# Mutating a minibinder against a CULT domain

The starting design was a 68-residue minibinder with three helices, set against a CULT domain-containing protein from Desulfobulbaceae.

Target sequence: MRGEPAGRRDETVLSDDREEEREGENPGIFCRTCAHRISSDNDRIAVNGSHTHTFFNPAGLVFELGCFRRAPGCLVSSEASNQFTWFAGYSWRPAFCARCAGHLGWRFEKVDHAFFSLILANLKNG

Starting binder sequence: HMSPKEIMEKNRKYLEKVVKEFEGEFEDEEDLKMLKSIPPGDEDVSEEEIRKIAREMLEFRKKLKKRQ

Predicted starting complex, target first:
């Protein structure tokens, strides 16, 4: 018996075994540096009509980003910035590989929606 | 009345200055790559705001590395 408050979040996906799909059914997306599992193919989403986005910054670097609904293998900074957003209306936090601390991209956030935009060159498919 | 291109160039100069200010604090090449990845957009922002972002990113990554 789980005596949870009325506002309890949905826990239909509770155990590590239940969260981890078989590799062939939900291929992992991994940190290129250390092979830590970052996300999965089933977590890919389209934002503004596209899964991939190409941006550059003032340093002239070009980023090819993939958008993901979640990235459990990342840790994000505690503070978000409202400045320098590539996605209008979103603030952002840098996202890092939880194992090796490599910078993998950003979590973009607004009141009712959030997603991860990850640097594809820093990831590899399983 | 700056154009988006002019704002981007101003932000480029601010970012270059900030990165140079932090060079003595880098622990590895990933710190440099991380700071150069700040997504500036074409918003008119101050150098001090870029500096605050850079410091937070470096300090947060330093804490993550200590856990490893």
């Amino acid at each position: 018996m789980r005596g949870e408050p009325a506002g309890r979040r949905d826990e239909t996906v509770l155990s590590d075994d239940r969260e981890e799909e078989r590799e062939g059914e939900n291929p992992g997306i991994f940190c290129r540096t250390c092979a830590h599992r970052i996300s999965s193919d089933n977590d890919r989403i389209a934002v503004n009509g596209s899964h991939t986005h190409t941006f550059f910054n003032p340093a002239g670097l070009v980023f090819e980003l993939g958008c993901f609904r979640r990235a459990p293998g990342c840790l994000v900074s505690s503070e978000a910035s409202n400045q320098f957003t590539w996605f209008a209306g979103y603030s952002w936090r840098p996202a890092f590989c939880a194992r090796c601390a490599g910078h993998l991209g950003w979590r973009f956030e607004k009141v009712d929606h959030a997603f991860f935009s990850l640097i594809l060159a820093n990831l590899k498919n399983g | 009345h700056m154009s988006p291109k002019e704002i981007m160039e101003k932000n480029r100069k601010y970012l270059e200055k900030v990165v140079k200010e932090f060079e003595g604090e880098f622990e590895d090449e990933e710190d440099l790559k991380m700071l150069k990845s700040i997504p500036p957009g074409d918003e008119d922002v101050s150098e001090e705001e870029i500096r605050k972002i850079a410091r937070e990113m470096l300090e947060f990554r330093k804490k993550l590395k200590k856990r490893q």

The binder's helix 1 touched target P58, and helix 2 lay against target F63, F96, H103 and W106. The following loop placed binder P39 among target W86, W92 and W106. Helix 3 ran from target Q83 and F84 across to F96 and L75.

All structures and outcomes here were computed, and none was tested by experiment. Each step mutated the incumbent, the best binder so far, and was compared with it.

## I38->F, E43->I and E56->M

These mutations left predicted binding about the same, and the incumbent stayed. F38 reached target F84, I43 traded a hydrogen bond to that residue's backbone for nonpolar contact with target F84 and T85, and M56 met target E79 and P94. The extra hydrophobic contact brought no net gain.

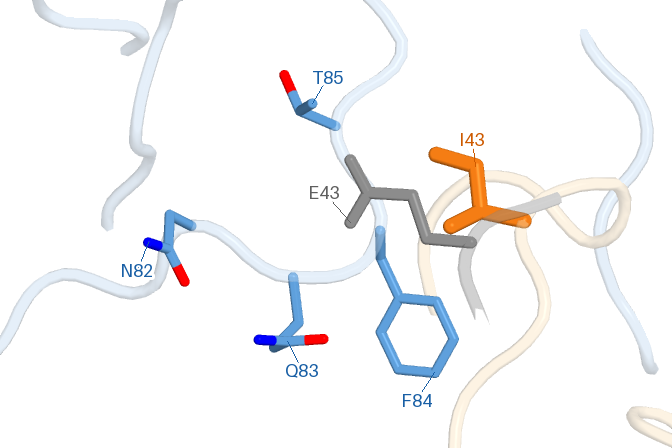
E43->I near target F84 and T85, with the old side chain gray, the new one orange and target residues blue. Each close-up shows one of several predicted models, with close polar atoms joined by dashes; a bond that most other predictions lack is treated as absent in the text.

## I38->M, I53->Q and E56->S

Predicted binding again hardly moved, so nothing was kept. M38 preserved the backbone hydrogen bond to target N57, and S56, like the glutamate, only grazed target E79. Q53 still touched target W92, but both it and binder I50 lost target F84.

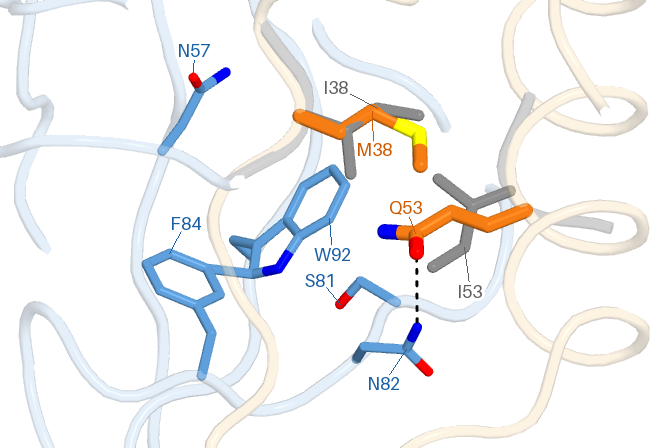
I53->Q and I38->M with target N57, S81, F84 and W92.

## R12->E, M57->I and R61->G

This set was computed to be highly unfavorable and was discarded. No reliable binding arrangement emerged. R12 had touched target P58, M57 target P94, and R61 target F96 and A101. Glycine removes a side chain and tends to destabilize helices, making it a plausible but unproven culprit.

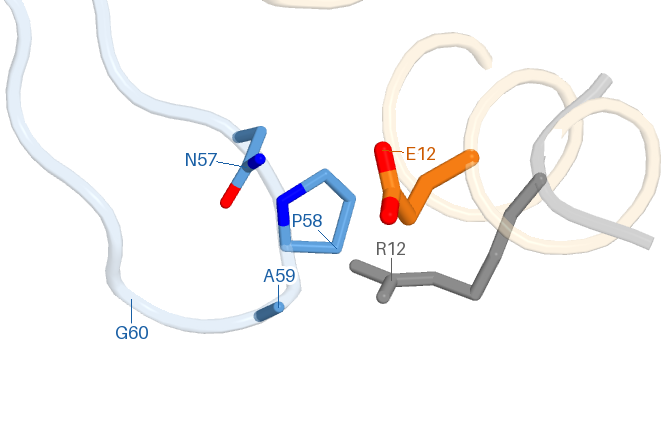
R12->E near target N57, P58 and A59.

## G41->S

On its own, G41->S was computed to be neutral and was not retained. Serine rested against target F84, which glycine had only brushed, but binder E43 lost its hydrogen bond to that residue's backbone. The two effects may have canceled.

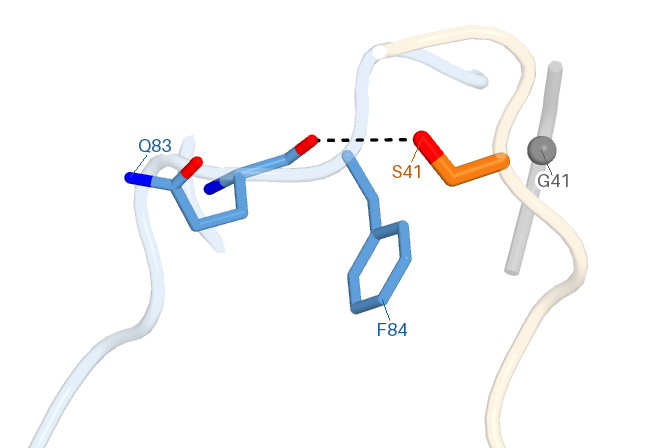
G41->S beside target Q83 and F84.

## P40->L, G41->S and E49->F

This variant was predicted to bind more tightly and became the incumbent. F49 kept the glutamate's contact with target Q83 and added target F84, an aromatic partner for its ring. S41 also met target F84, while binder L40, I50 and I53 let go of it; L40 stayed on target P58. Since G41->S alone was neutral, the gain probably needed at least one of the other mutations.

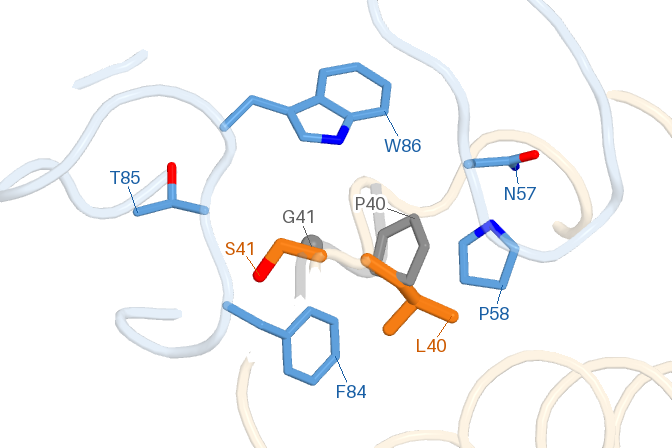
P40->L and G41->S with target P58, F84 and W86.

## S37->A, V45->L and F60->Y

Expected binding was essentially unchanged, and the incumbent stood. Y60 kept the ring's contacts and added a hydrogen bond to the backbone of target V76. A37 gave up a hydrogen bond to target H103 but touched target W106, while L45 slipped off target F84.

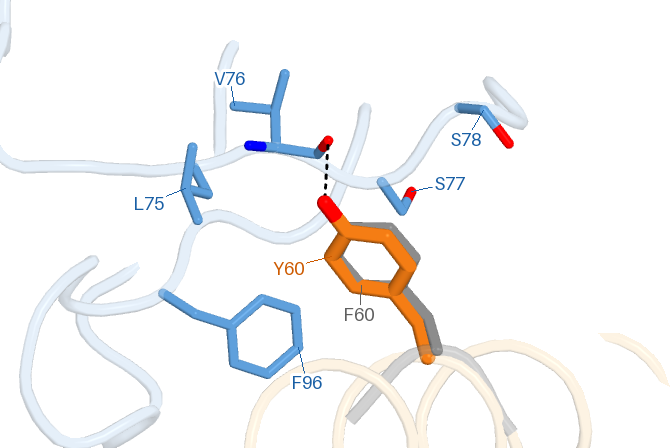
F60->Y beside target V76, S77 and F96.

## E43->P

Proline made little difference to predicted binding and was not adopted. The glutamate's hydrogen bond and contact with target F84 vanished, and binder P39 left target W106. Binder D42 and D44 moved against target F84, however, suggesting that the loop could compensate.

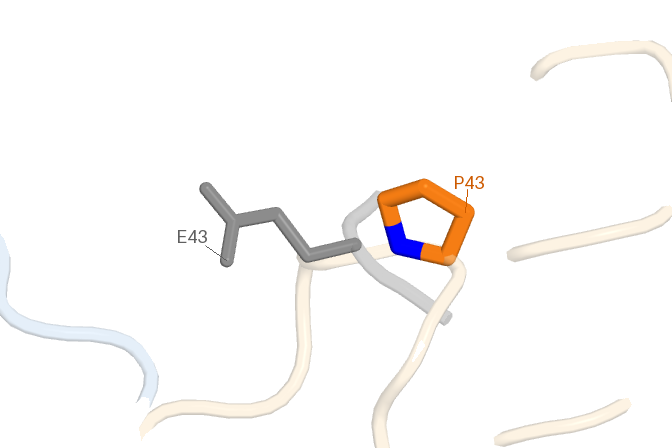
E43->P, with the old binder laid onto the new pose.

## E43->V, V45->I and L64->M

The result was expected to be a weaker binder and was set aside. V43 touched target F84 without the glutamate's hydrogen bond, and I45 hardly reached it. M64 kept leucine's partners and added target A98. A looser hold on target F84 might have contributed, although position 43 had tolerated losing that bond before.

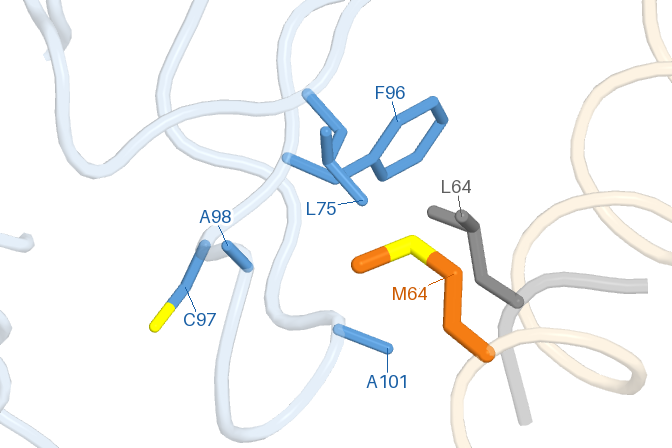
L64->M among target L75, F96, A98 and A101.

## P39->E, S41->T and I50->V

Predicted binding became far weaker, and the variant was dropped. It could not be placed on the target with confidence. P39 had nestled among target W86, W92 and W106, where a charged carboxylate would probably be costly to bury. Still, S41 had touched target F84, and I50, though off the interface, might have supported the fold.

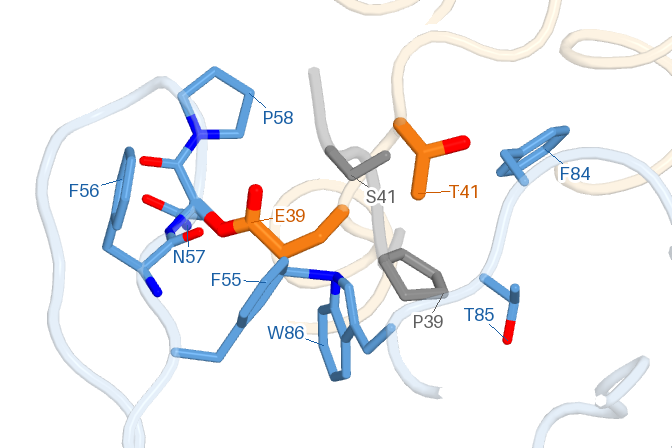
P39->E and S41->T with target N57, P58, F84 and W86.

## E56->S

This single mutation was computed to be favorable and was carried forward. The glutamate had sat close to target E79, negative charge against negative charge. Serine formed a hydrogen bond with it instead, plausibly relieving the repulsion. Binder M8 and L15 also gained target F56 and A59, respectively, while binder F49 left target Q83. The same mutation had appeared in a neutral set, so context seemed to matter.

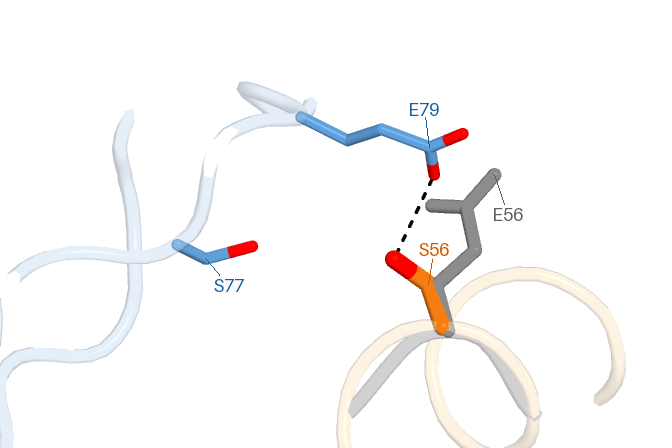
E56->S near target S77 and E79.

## E30->L, I38->M and I53->S

Together these gave what was expected to be a stronger binder, the new incumbent. M38 now reached target W92, while S53 left that ring and hydrogen-bonded to target S81. Binder S41 gained a backbone-to-backbone hydrogen bond with target F84. L30 abandoned the glutamate's contacts with target G102 and H103. The smaller serine may have made room for methionine, but no mutation was isolated.

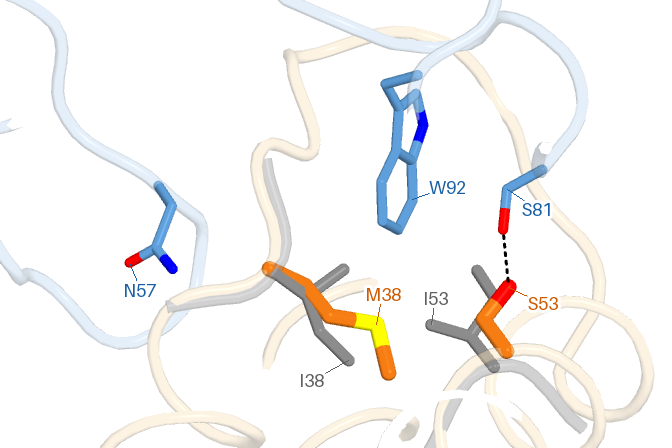
I38->M and I53->S with target N57, S81 and W92.

## L64->Y

With tyrosine here, the design was predicted to bind more weakly, so leucine stayed. Y64 formed hydrogen bonds to the backbone of target C97 and A98 but lost target F96, and binder M34 lost target H103. The new bonds apparently did not repay the lost packing.

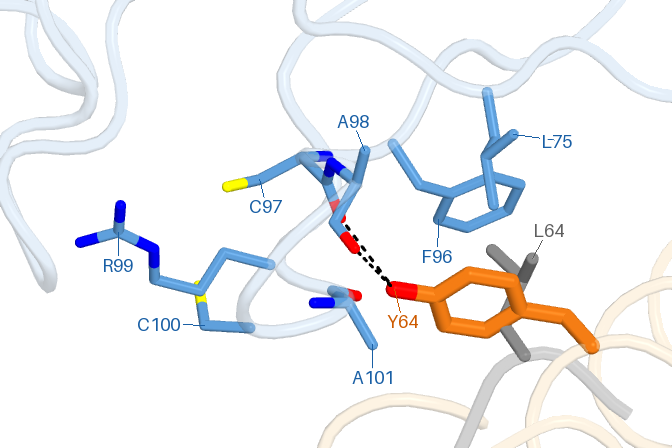
L64->Y among target L75, F96, C97 and A98.

## L40->I, S41->A and F49->I

These mutations were computed to be roughly neutral and were not kept. A41 preserved serine's backbone hydrogen bond, which needs no hydroxyl. I40 gained target F84 but lost a backbone hydrogen bond to target W86. I49 held only target F84, giving up target S81, N82 and W92.

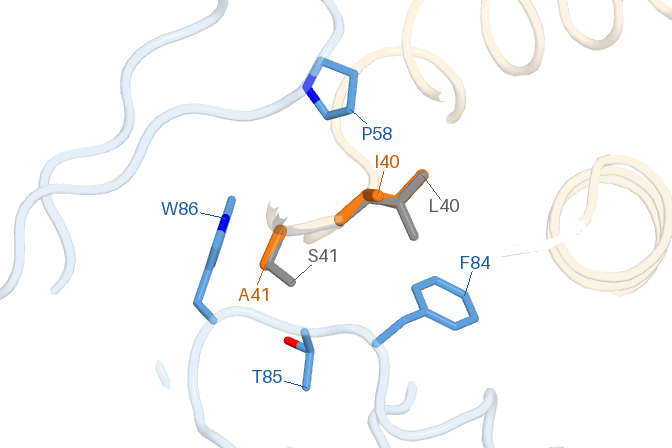
L40->I and S41->A with target P58, F84, T85 and W86.

## M8->I, M34->Y and F60->I

A much weaker binder was expected from this set, and the incumbent remained. I8 lost methionine's hold on target F56, N57 and P58, and I60 no longer reached target V76. Y34 gained target P94 as binder M57 lost it. Shorter reach at positions 8 and 60, or crowding by tyrosine, could explain the decline.

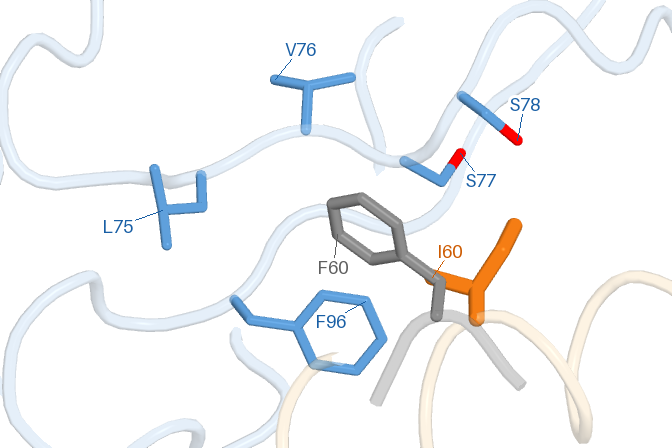
F60->I beside target V76, S77 and F96.

## R12->I, E43->M and V45->L

The combination was computed to be strongly unfavorable and was rejected. The modelled complex was too uncertain to interpret. R12 had touched target P58, while E43 and V45 had lain against target F84. Earlier neutral variants included V45->L and other changes at position 43, which cast some suspicion on R12->I.

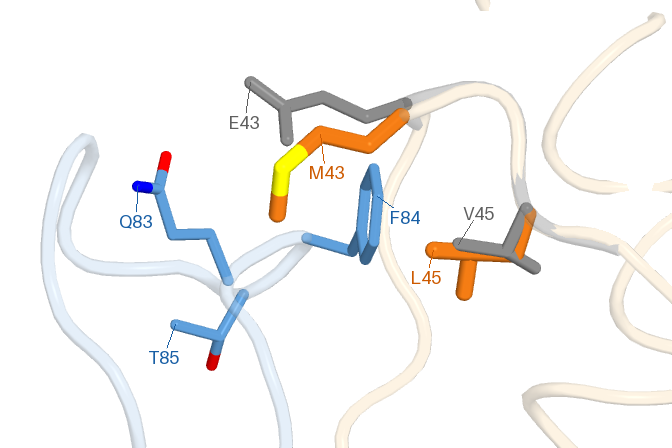
E43->M and V45->L near target Q83, F84 and T85, with the variant laid onto the earlier design's pose.

## S37->N, V45->F and F60->P

This design was predicted to bind far more weakly and went no further. It had no dependable placement. Proline removed the ring lying on target V76, S77 and F96 and probably disrupted helix 3. The larger N37 and F45 might also have crowded target F63 and F84, respectively.

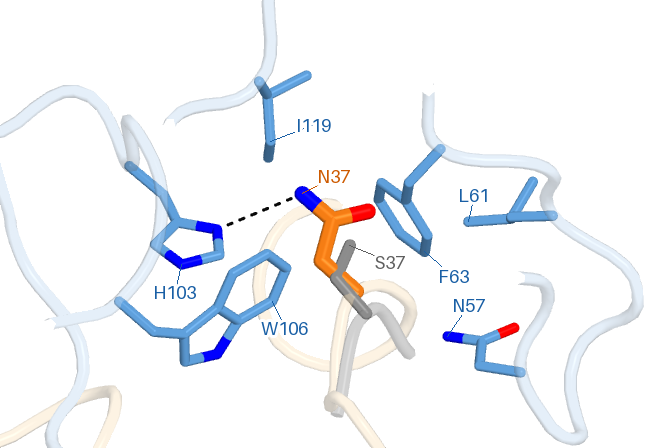
S37->N near target F63, H103 and W106.

## N11->D

Predicted binding held steady, and asparagine was retained. The similarly shaped aspartate touched target P58 just as before, suggesting that this contact tolerated a negative charge.

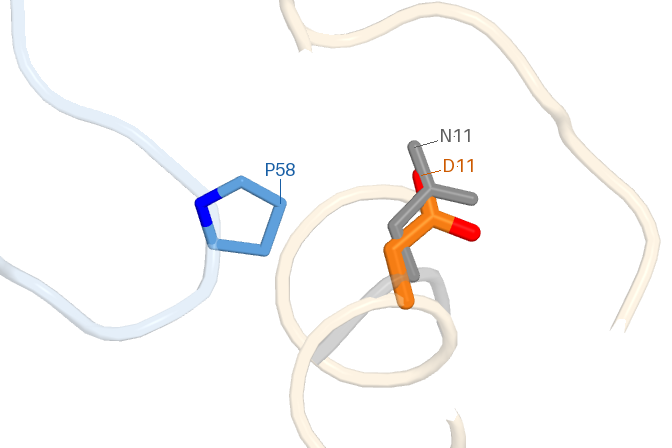
N11->D beside target P58.

## R12->K, Y14->K and L40->I

These mutations were computed to be unfavorable and were not adopted. K12 and I40 kept their predecessors' contacts, position 14 remained off the interface, and binder L15 gained target A59. The contacts did not explain the decline.

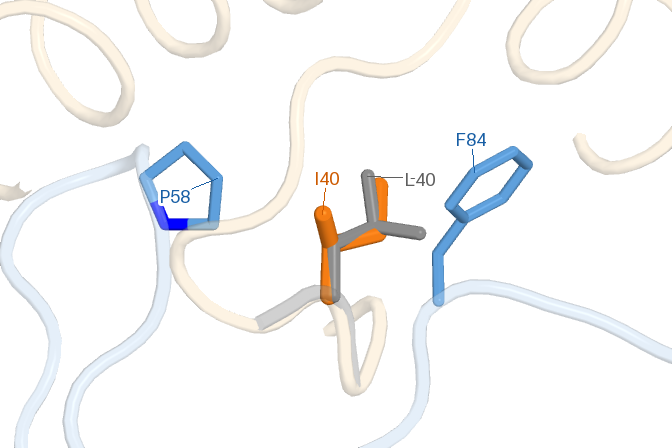
L40->I near target P58 and F84.

## The best design

The best design carried E30->L, I38->M, P40->L, G41->S, E49->F, I53->S and E56->S. It was predicted to bind much more tightly than the start, with a confidently modelled interface.

Final binder sequence: HMSPKEIMEKNRKYLEKVVKEFEGEFEDELDLKMLKSMPLSDEDVSEEFIRKSARSMLEFRKKLKKRQ

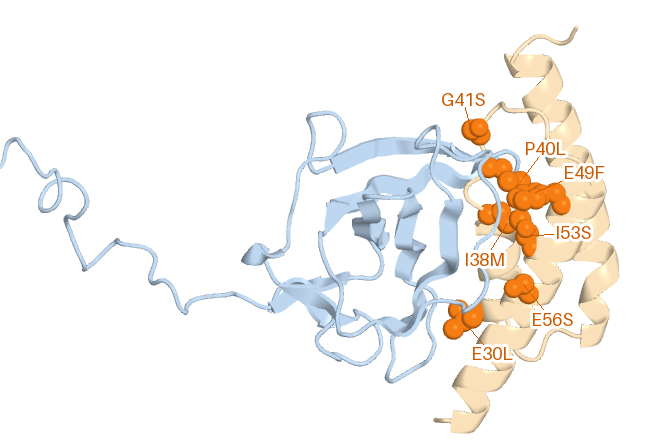
The final complex, with the target pale blue, the binder pale orange and side chains that differ from the start as orange spheres.

## What the predictions favored

The predictions favored a binder loop combining nonpolar side chains with backbone hydrogen bonds to target N57, F84, T85 and W86. Binder M38 covered target W92, P39 sat among the tryptophans, and L40 joined binder M8 and R12 on target P58. Position 41 accepted a small residue.

Along helix 3, they favored a hydrophobic residue at 49 against target F84, and serines at 53 and 56, near target S81 and E79. The hydrogen bond from S56 did not persist in the final model, so removing the negative charge may have mattered more. Binder M57 covered target P94, while M34, an aromatic ring at 60, R61 and L64 gathered around target F96.

The clearest things to avoid were glutamate facing target E79 and tyrosine at binder position 64. Replacing binder P39, R12 or R61, or removing the ring at 60, accompanied weaker predicted binding, though always alongside other mutations.